The target was phosphate-selective porin O and P from Prevotella sp. tf2-5, possibly a single domain of it.

Target sequence: MIRNSVIGELHYQPAAHWNLFVKGAVEKASLRKVEAFRNYRTSYTYQAAVQWFPDLTQDARLSLAYVGKSVKYKDGCGLEDYNNNRIELSLIYRIKVY

Starting nanobody, numbered sequentially like the target: QVQLVESGGGLVQAGDSLTLSCAASGRTDSINSMGWFRQHPGKEREFVASIFWKYGETYYADSVKGRFTISRDDVKNMVYLQMNSLKPEDTAVYYCAANLSPFYTREDALYDYWGQGTQVTVSS

Modelled complex:
Amino acid sequence: MIRNSVIGELHYQPAAHWNLFVKGAVEKASLRKVEAFRNYRTSYTYQAAVQWFPDLTQDARLSLAYVGKSVKYKDGCGLEDYNNNRIELSLIYRIKVY
Amino acid sequence: QVQLVESGGGLVQAGDSLTLSCAASGRTDSINSMGWFRQHPGKEREFVASIFWKYGETYYADSVKGRFTISRDDVKNMVYLQMNSLKPEDTAVYYCAANLSPFYTREDALYDYWGQGTQVTVSS
């Protein structure tokens, strides 16, 4: 399988407590040495996320992300297009030891 | 630019253990996390495990939780996947990937750098 992709991202930190992030990717896939399956799959993937640092003196953060995906298949390859979306939440907290 | 090289794949029996290694080189100071994906024949790549560099937090796919362990060696810039209690369903090409973003994701398309893959075959 051969995959070609373009990825782009944008970071923005409007304040010390906040980090914003957007990332997107377009990927085209082909089966090696099969012309009918050249670029048979195209995917679009998006992530938008925010990260909050409640206390800058601690190793603690709360992250919330949206991830969306859209997959398109070439006509006649026997596979159906699909989309999915999800929300991800993560919390990291470390206790400093002096 | 980051380069990733996997090693340690092979043919094993069901119930065996195997350790995969991933060596990172180049601009490794830009990596926030590294992970393992696998691709079964005729299927899309699926997330296996990831580890964040700064704090070492780990994430696993449900299908491997309790059997696989991801770890790292900061000095050697290596990431390992210890695979225990292997099943025929674990047969796949395993890929190492690096994510420059500070956010967790299991989406393969959002990882920035990829290794060439190593074959793991588990016979019954």

All structures and binding effects here are model predictions, and experiments might show otherwise.

Leu110Glu, in the nanobody's CDR3, was predicted to impair binding severely. The leucine had packed against target Lys23, Thr45 and Gln47, with a backbone hydrogen bond to Lys23. The variant could not be placed reliably, perhaps because a carboxylate is costly to bury where a hydrocarbon had lain. The starting design remained the parent.

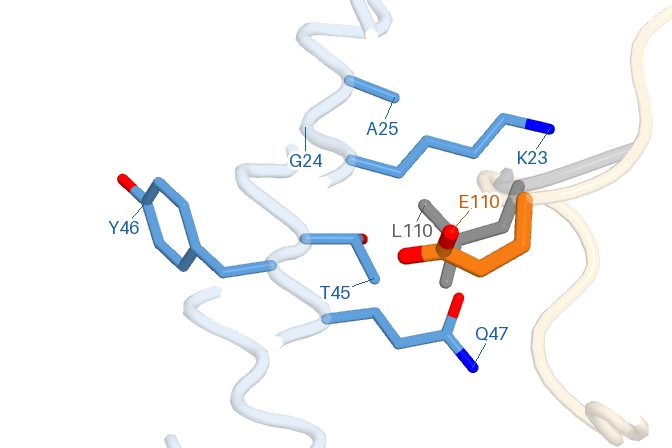
Leu110Glu overlaid on the parent's pose near target Lys23, Thr45 and Gln47, with the old side chain gray, the new one orange and target residues blue. Dashes in these pictures mark polar contacts in a single prediction; a bond that most other predictions lack is treated as absent in the text.

Benchmarked against the parent, a variant combining Asn99Asp and Thr105Gln ranked far lower for predicted binding. Within CDR3, Asn99 had hydrogen-bonded to target Lys23, while Thr105 only grazed target Gln47 and Glu88. No dependable pose emerged, and this pair alone could not show which change was responsible.

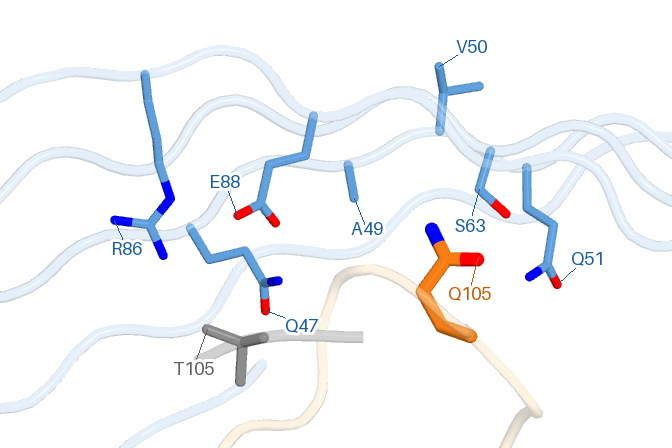
Thr105Gln overlaid on the parent's pose, with target Gln47, Arg86 and Glu88.

Introduced by itself, Asn99Asp was a major setback for predicted binding, again leaving the pose uncertain. It was therefore enough to account for the pair's failure. Aspartate might seem a natural partner for target Lys23, but binder Asp112 already formed a salt bridge there. A second carboxylate may have crowded the site with charge, or the amide's hydrogen-bond donor may have been needed.

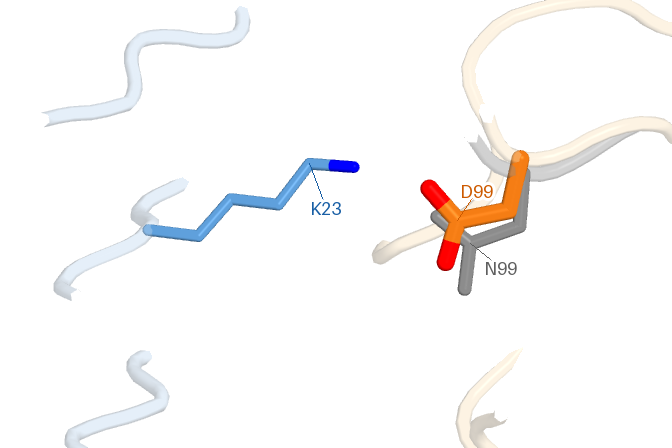
Asn99Asp overlaid on the parent's pose beside target Lys23.

Glu107Tyr was expected to weaken binding greatly. This CDR3 glutamate had formed salt bridges with target Lys69 and Arg86 while resting against Thr45 and Val67. A bulky, neutral ring cannot supply that charge pairing, a likely reason why no convincing complex was found.

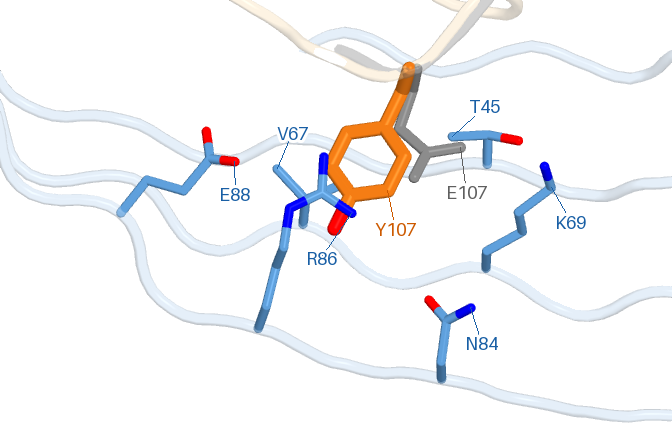
Glu107Tyr overlaid on the parent's pose, among target Thr45, Val67, Lys69 and Arg86.

The Ser101Phe variant ranked far below the parent in predicted binding. The small CDR3 serine had hydrogen-bonded to target Glu9 and Lys23 and lain against Phe21. Phenylalanine has no hydroxyl and needs much more room, and either difference could explain the lack of a reliable pose.

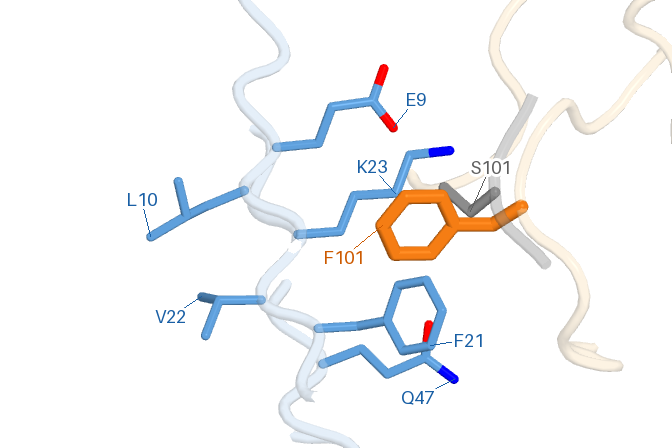
Ser101Phe with target Glu9, Phe21 and Lys23.

Asp108Asn, also in CDR3, was a large setback for modelled binding and gave no trustworthy pose. The aspartate had only brushed target Lys69, so direct contacts explained little. Its charge may have attracted the lysine at a distance or helped shape the loop. The parent was still the starting design.

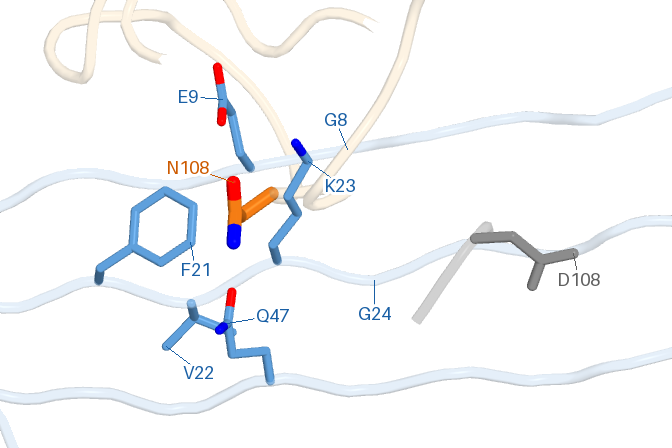
Asp108Asn overlaid on the parent's pose, with target Glu9, Phe21, Lys23 and Gln47.

Tyr55Glu, in CDR2, was predicted to improve binding. The tyrosine had hydrogen-bonded to target Asp59 and packed against it and Arg94. Glutamate instead formed a salt bridge with target Arg61 and lay along Ile92, Tyr93 and Arg94, while the backbone of binder Pro102 gained a hydrogen bond to Arg61. An acid appeared to suit this arginine-bearing edge, and the variant became the parent.

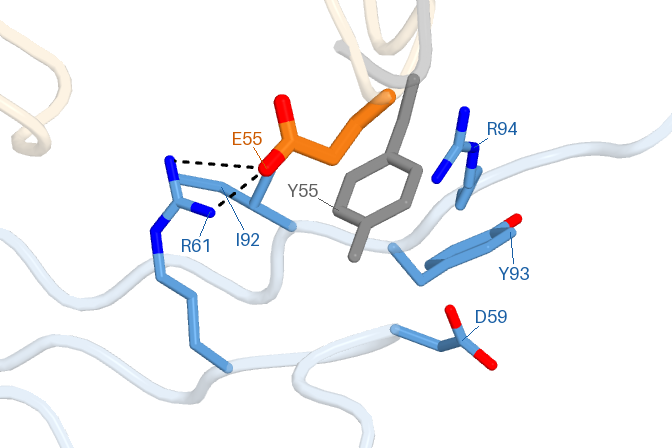
Tyr55Glu with target Asp59, Arg61, Ile92, Tyr93 and Arg94.

Set against this new parent, Phe103Ile ranked higher for predicted binding. The CDR3 phenylalanine had spread across target Phe21, Ala49, Val50, Gln51 and Ser63. Isoleucine kept only Phe21, and binder Ser101 lost its own packing on that residue. The contacts thus did not explain the gain, although a smaller hydrophobic group may have let the loop settle more easily. The change was carried forward.

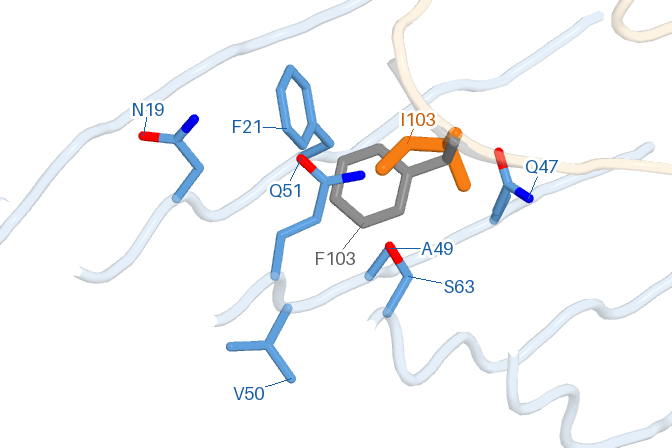
Phe103Ile with target Phe21, Ala49, Val50, Gln51 and Ser63.

Introduced together, Pro102Asp and Glu107Tyr were a severe setback for predicted binding, with no reliable pose. The CDR3 proline had packed on target Phe21 and made backbone hydrogen bonds to Gln51 and Arg61. Binder Glu107 had still been paired with target Lys69 and Arg86. Since Glu107Tyr had already fared badly alone, the cost of replacing the proline remained unknown.

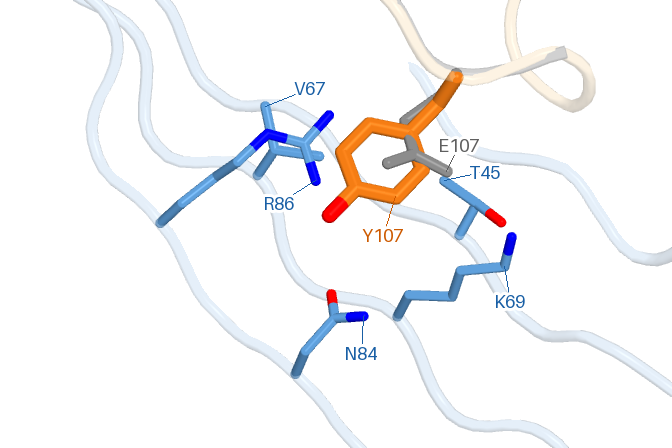
Glu107Tyr overlaid on the parent's pose, near target Val67, Lys69 and Arg86.

Leu110Phe was computed to impair binding. The ring kept the leucine's contacts and reached further, to target Ala25 and Tyr46, but binder Asn99 and Ser101 both lost their hydrogen bonds to target Lys23. The extra bulk seemed to disturb the polar network around that lysine, costing more than the wider packing returned. Leucine was retained.

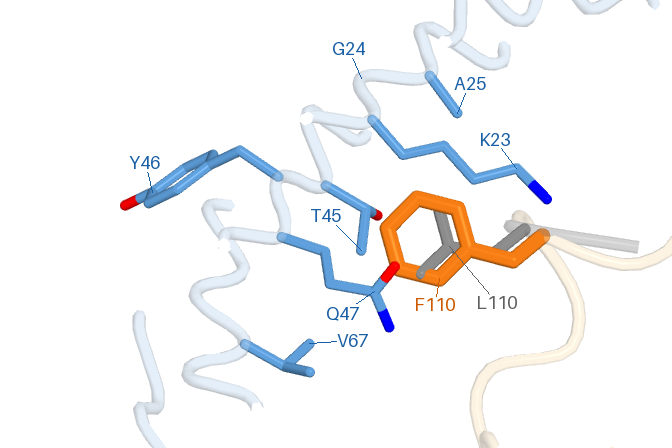
Leu110Phe with target Lys23, Ala25, Thr45, Tyr46 and Gln47.

A variant carrying Glu55Asn and Ile103Phe ranked far behind the parent for predicted binding. Asn55 lost the salt bridge to target Arg61 and a backbone hydrogen bond to Ile95, and binder Tyr59 lost its bond to the backbone of target Leu91. The restored Phe103 covered more of the target, from Asn19 and Phe21 to Gln51, without making up the loss. Both positions had given up a favorable residue, and their shares could not be separated.

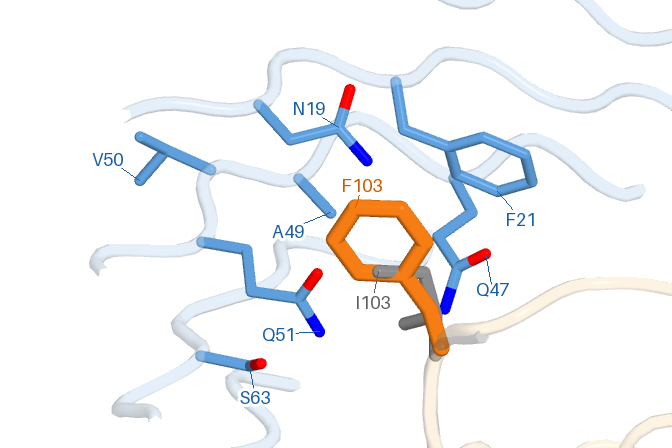
Ile103Phe with target Asn19, Phe21, Ala49, Val50 and Gln51.

Trp53Leu and Tyr104Trp, introduced as a pair, were an improvement for predicted binding. Position 53, in CDR2, had no lasting target contact with either residue. In CDR3, Tyr104 had packed on target Ser90 and made a backbone hydrogen bond to Gln47, whereas the tryptophan lay against Glu88.

Binder Thr105 also gained a hydrogen bond to target Glu88, and binder Tyr59 now packed on Ser90. Less favorably, binder Ser101 lost its bond to target Glu9, and binder Arg106 came near the like-charged target Arg86. A better fit around Glu88 was a plausible cause of the gain, but neither change was tested alone. Both passed into the new parent.

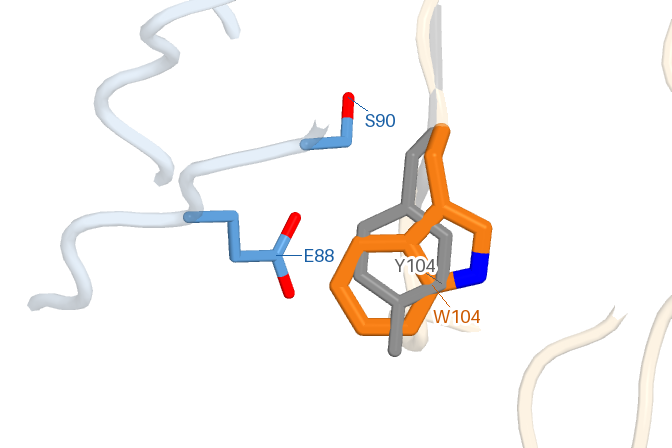
Tyr104Trp with target Glu88 and Ser90.

Ile103Val was predicted to make little difference to binding. In this parent the isoleucine touched target Phe21, Gln47, Ala49 and Gln51, and valine reached them all, although binder Leu110 slipped away from target Val67. Either compact, branched side chain seemed adequate for the patch. Isoleucine stayed.

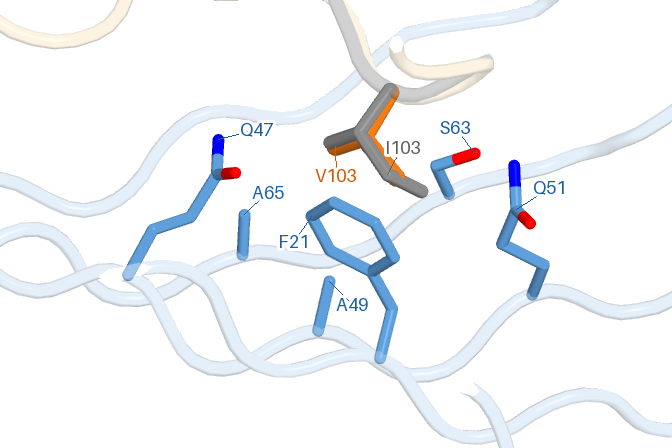
Ile103Val with target Phe21, Gln47, Ala49 and Gln51.

Compared with the parent, the Thr105Val variant ranked lower for predicted binding. Valine has nearly the shape of threonine but lacks its hydroxyl, and the hydrogen bond to target Glu88 disappeared. Binder Arg106 traded its backbone bond to Glu88 for a salt bridge, while binder Glu107 lost packing on target Val67 and Lys69. The hydroxyl apparently helped hold this stretch of CDR3 in place.

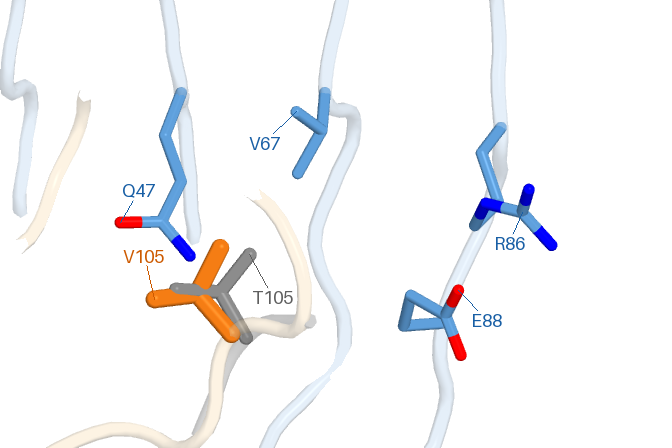
Thr105Val with target Gln47, Val67, Arg86 and Glu88.

Pro102Glu with Glu107His was a large setback for computed binding and left no credible pose. The pair removed both the rigid proline that lay on target Phe21 and Gln51 and the carboxylate that bridged target Lys69 and Arg86. A mostly neutral histidine would pair poorly with those bases, in keeping with the tyrosine result, but neither change was isolated.

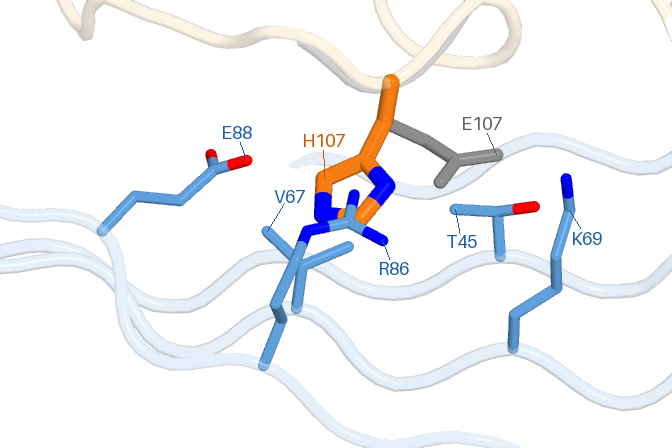
Glu107His overlaid on the parent's pose, with target Thr45, Val67, Lys69 and Arg86.

Glu55Asn alone was expected to impair binding. The shorter, neutral side chain lost the salt bridge to target Arg61 and only skimmed Ile92 and Arg94. The hydrogen bonds from binder Tyr59 to target Leu91 and from binder Pro102 to Arg61 went too. Glutamate's charge and reach thus seemed to support neighboring contacts as well as its own, and it was kept.

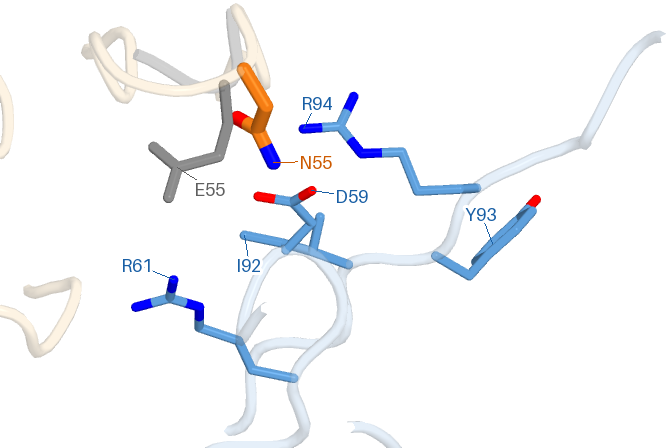
Glu55Asn with target Arg61, Ile92, Tyr93 and Arg94.

The Tyr59Val variant ranked about level with the parent for predicted binding. The CDR2 tyrosine had packed on target Ser90 and hydrogen-bonded to the backbone of Leu91, while valine made no persistent contact. Those interactions evidently contributed little, so their loss in the Asn55 variants was unlikely to be the main harm. The parent was unchanged.

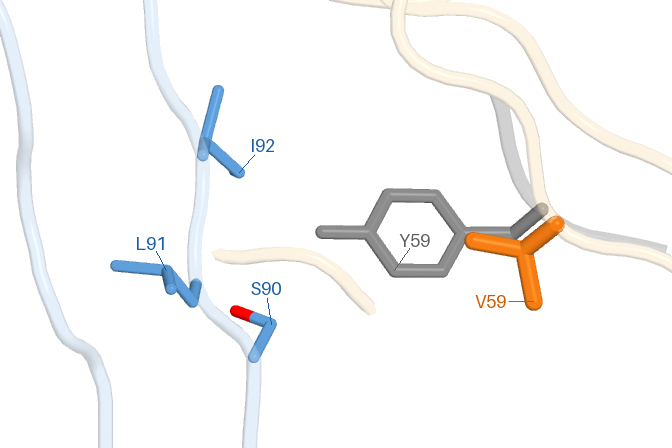
Tyr59Val with target Ser90, Leu91 and Ile92.

Introduced together, Glu55Asn and Ala109Leu were a heavy setback for predicted binding. Asn55 again lacked the salt bridge to target Arg61 and packed only on Tyr93. In CDR3, Leu109 extended from the alanine's contact with target Thr45 to Glu27 and Ser43, and the binder's framework Glu44 switched its salt bridge from target Arg41 to Lys69. The loss exceeded that of Glu55Asn alone, suggesting that, at least alongside it, the larger residue pushed the nanobody out of position.

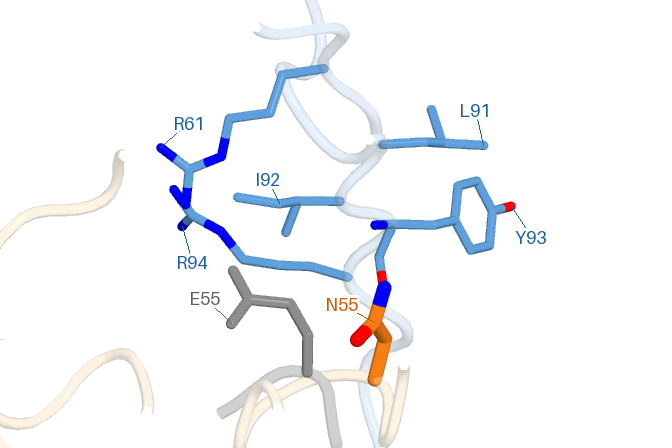
Glu55Asn with target Arg61, Leu91, Ile92, Tyr93 and Arg94.

Asn99Asp, now made in the current parent, was once more predicted to impair binding severely. Asn99 had still been hydrogen-bonded to target Lys23, and aspartate again gave no reliable pose. The gains elsewhere had apparently not relaxed the preference for the neutral amide.

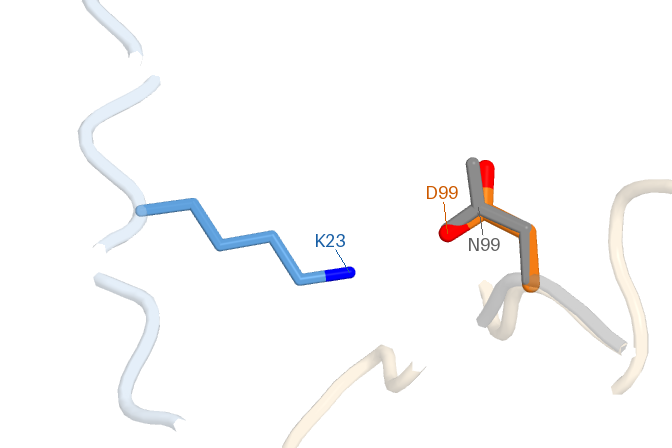
Asn99Asp overlaid on the current parent's pose beside target Lys23.

The best design overall carried Trp53Leu, Tyr55Glu, Phe103Ile and Tyr104Trp. It ranked far above the starting nanobody for predicted binding, and its interface was modelled with confidence.

Final sequence: QVQLVESGGGLVQAGDSLTLSCAASGRTDSINSMGWFRQHPGKEREFVASIFLKEGETYYADSVKGRFTISRDDVKNMVYLQMNSLKPEDTAVYYCAANLSPIWTREDALYDYWGQGTQVTVSS

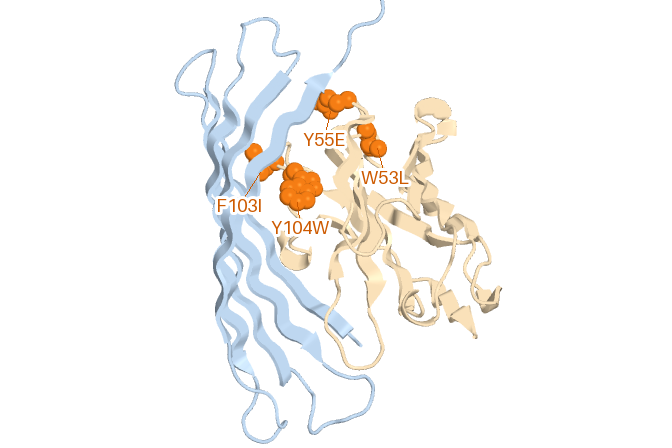
The whole final complex, with the target pale blue, the binder pale orange and the side chains that differ from the start shown as orange spheres.

Against this target, the predictions favored a binder that laid CDR3 across the strands and placed acids at particular basic residues. Binder Glu107 and Asp108 met target Lys69, Glu107 also reached Arg86, and Glu55 paired with Arg61. Neutral replacements at any of these positions fared worse. Target Lys23 was more selective: it was served by binder Asp112, the amide of Asn99 and the backbone of Leu110, and an added acid at 99 or 110 was strongly disfavored. The binder's framework Gln39, Glu44 and Arg45 supplied further polar contacts, though they were never varied.

Elsewhere the predictions favored modest size: isoleucine or valine at binder position 103 over target Phe21, leucine at 110, serine at 101 and, more tentatively, alanine at 109. Target Glu88 was best met by the hydroxyl of Thr105, with Trp104 alongside, though the tryptophan's benefit was seen only together with Leu53. Position 59 tolerated the loss of its ring. The changes to avoid were removing the acids that faced the target's bases, adding charge around Lys23, and putting phenylalanine at 101, 103 or 110, where a larger side chain gave poorer predicted binding even when it touched more of the target.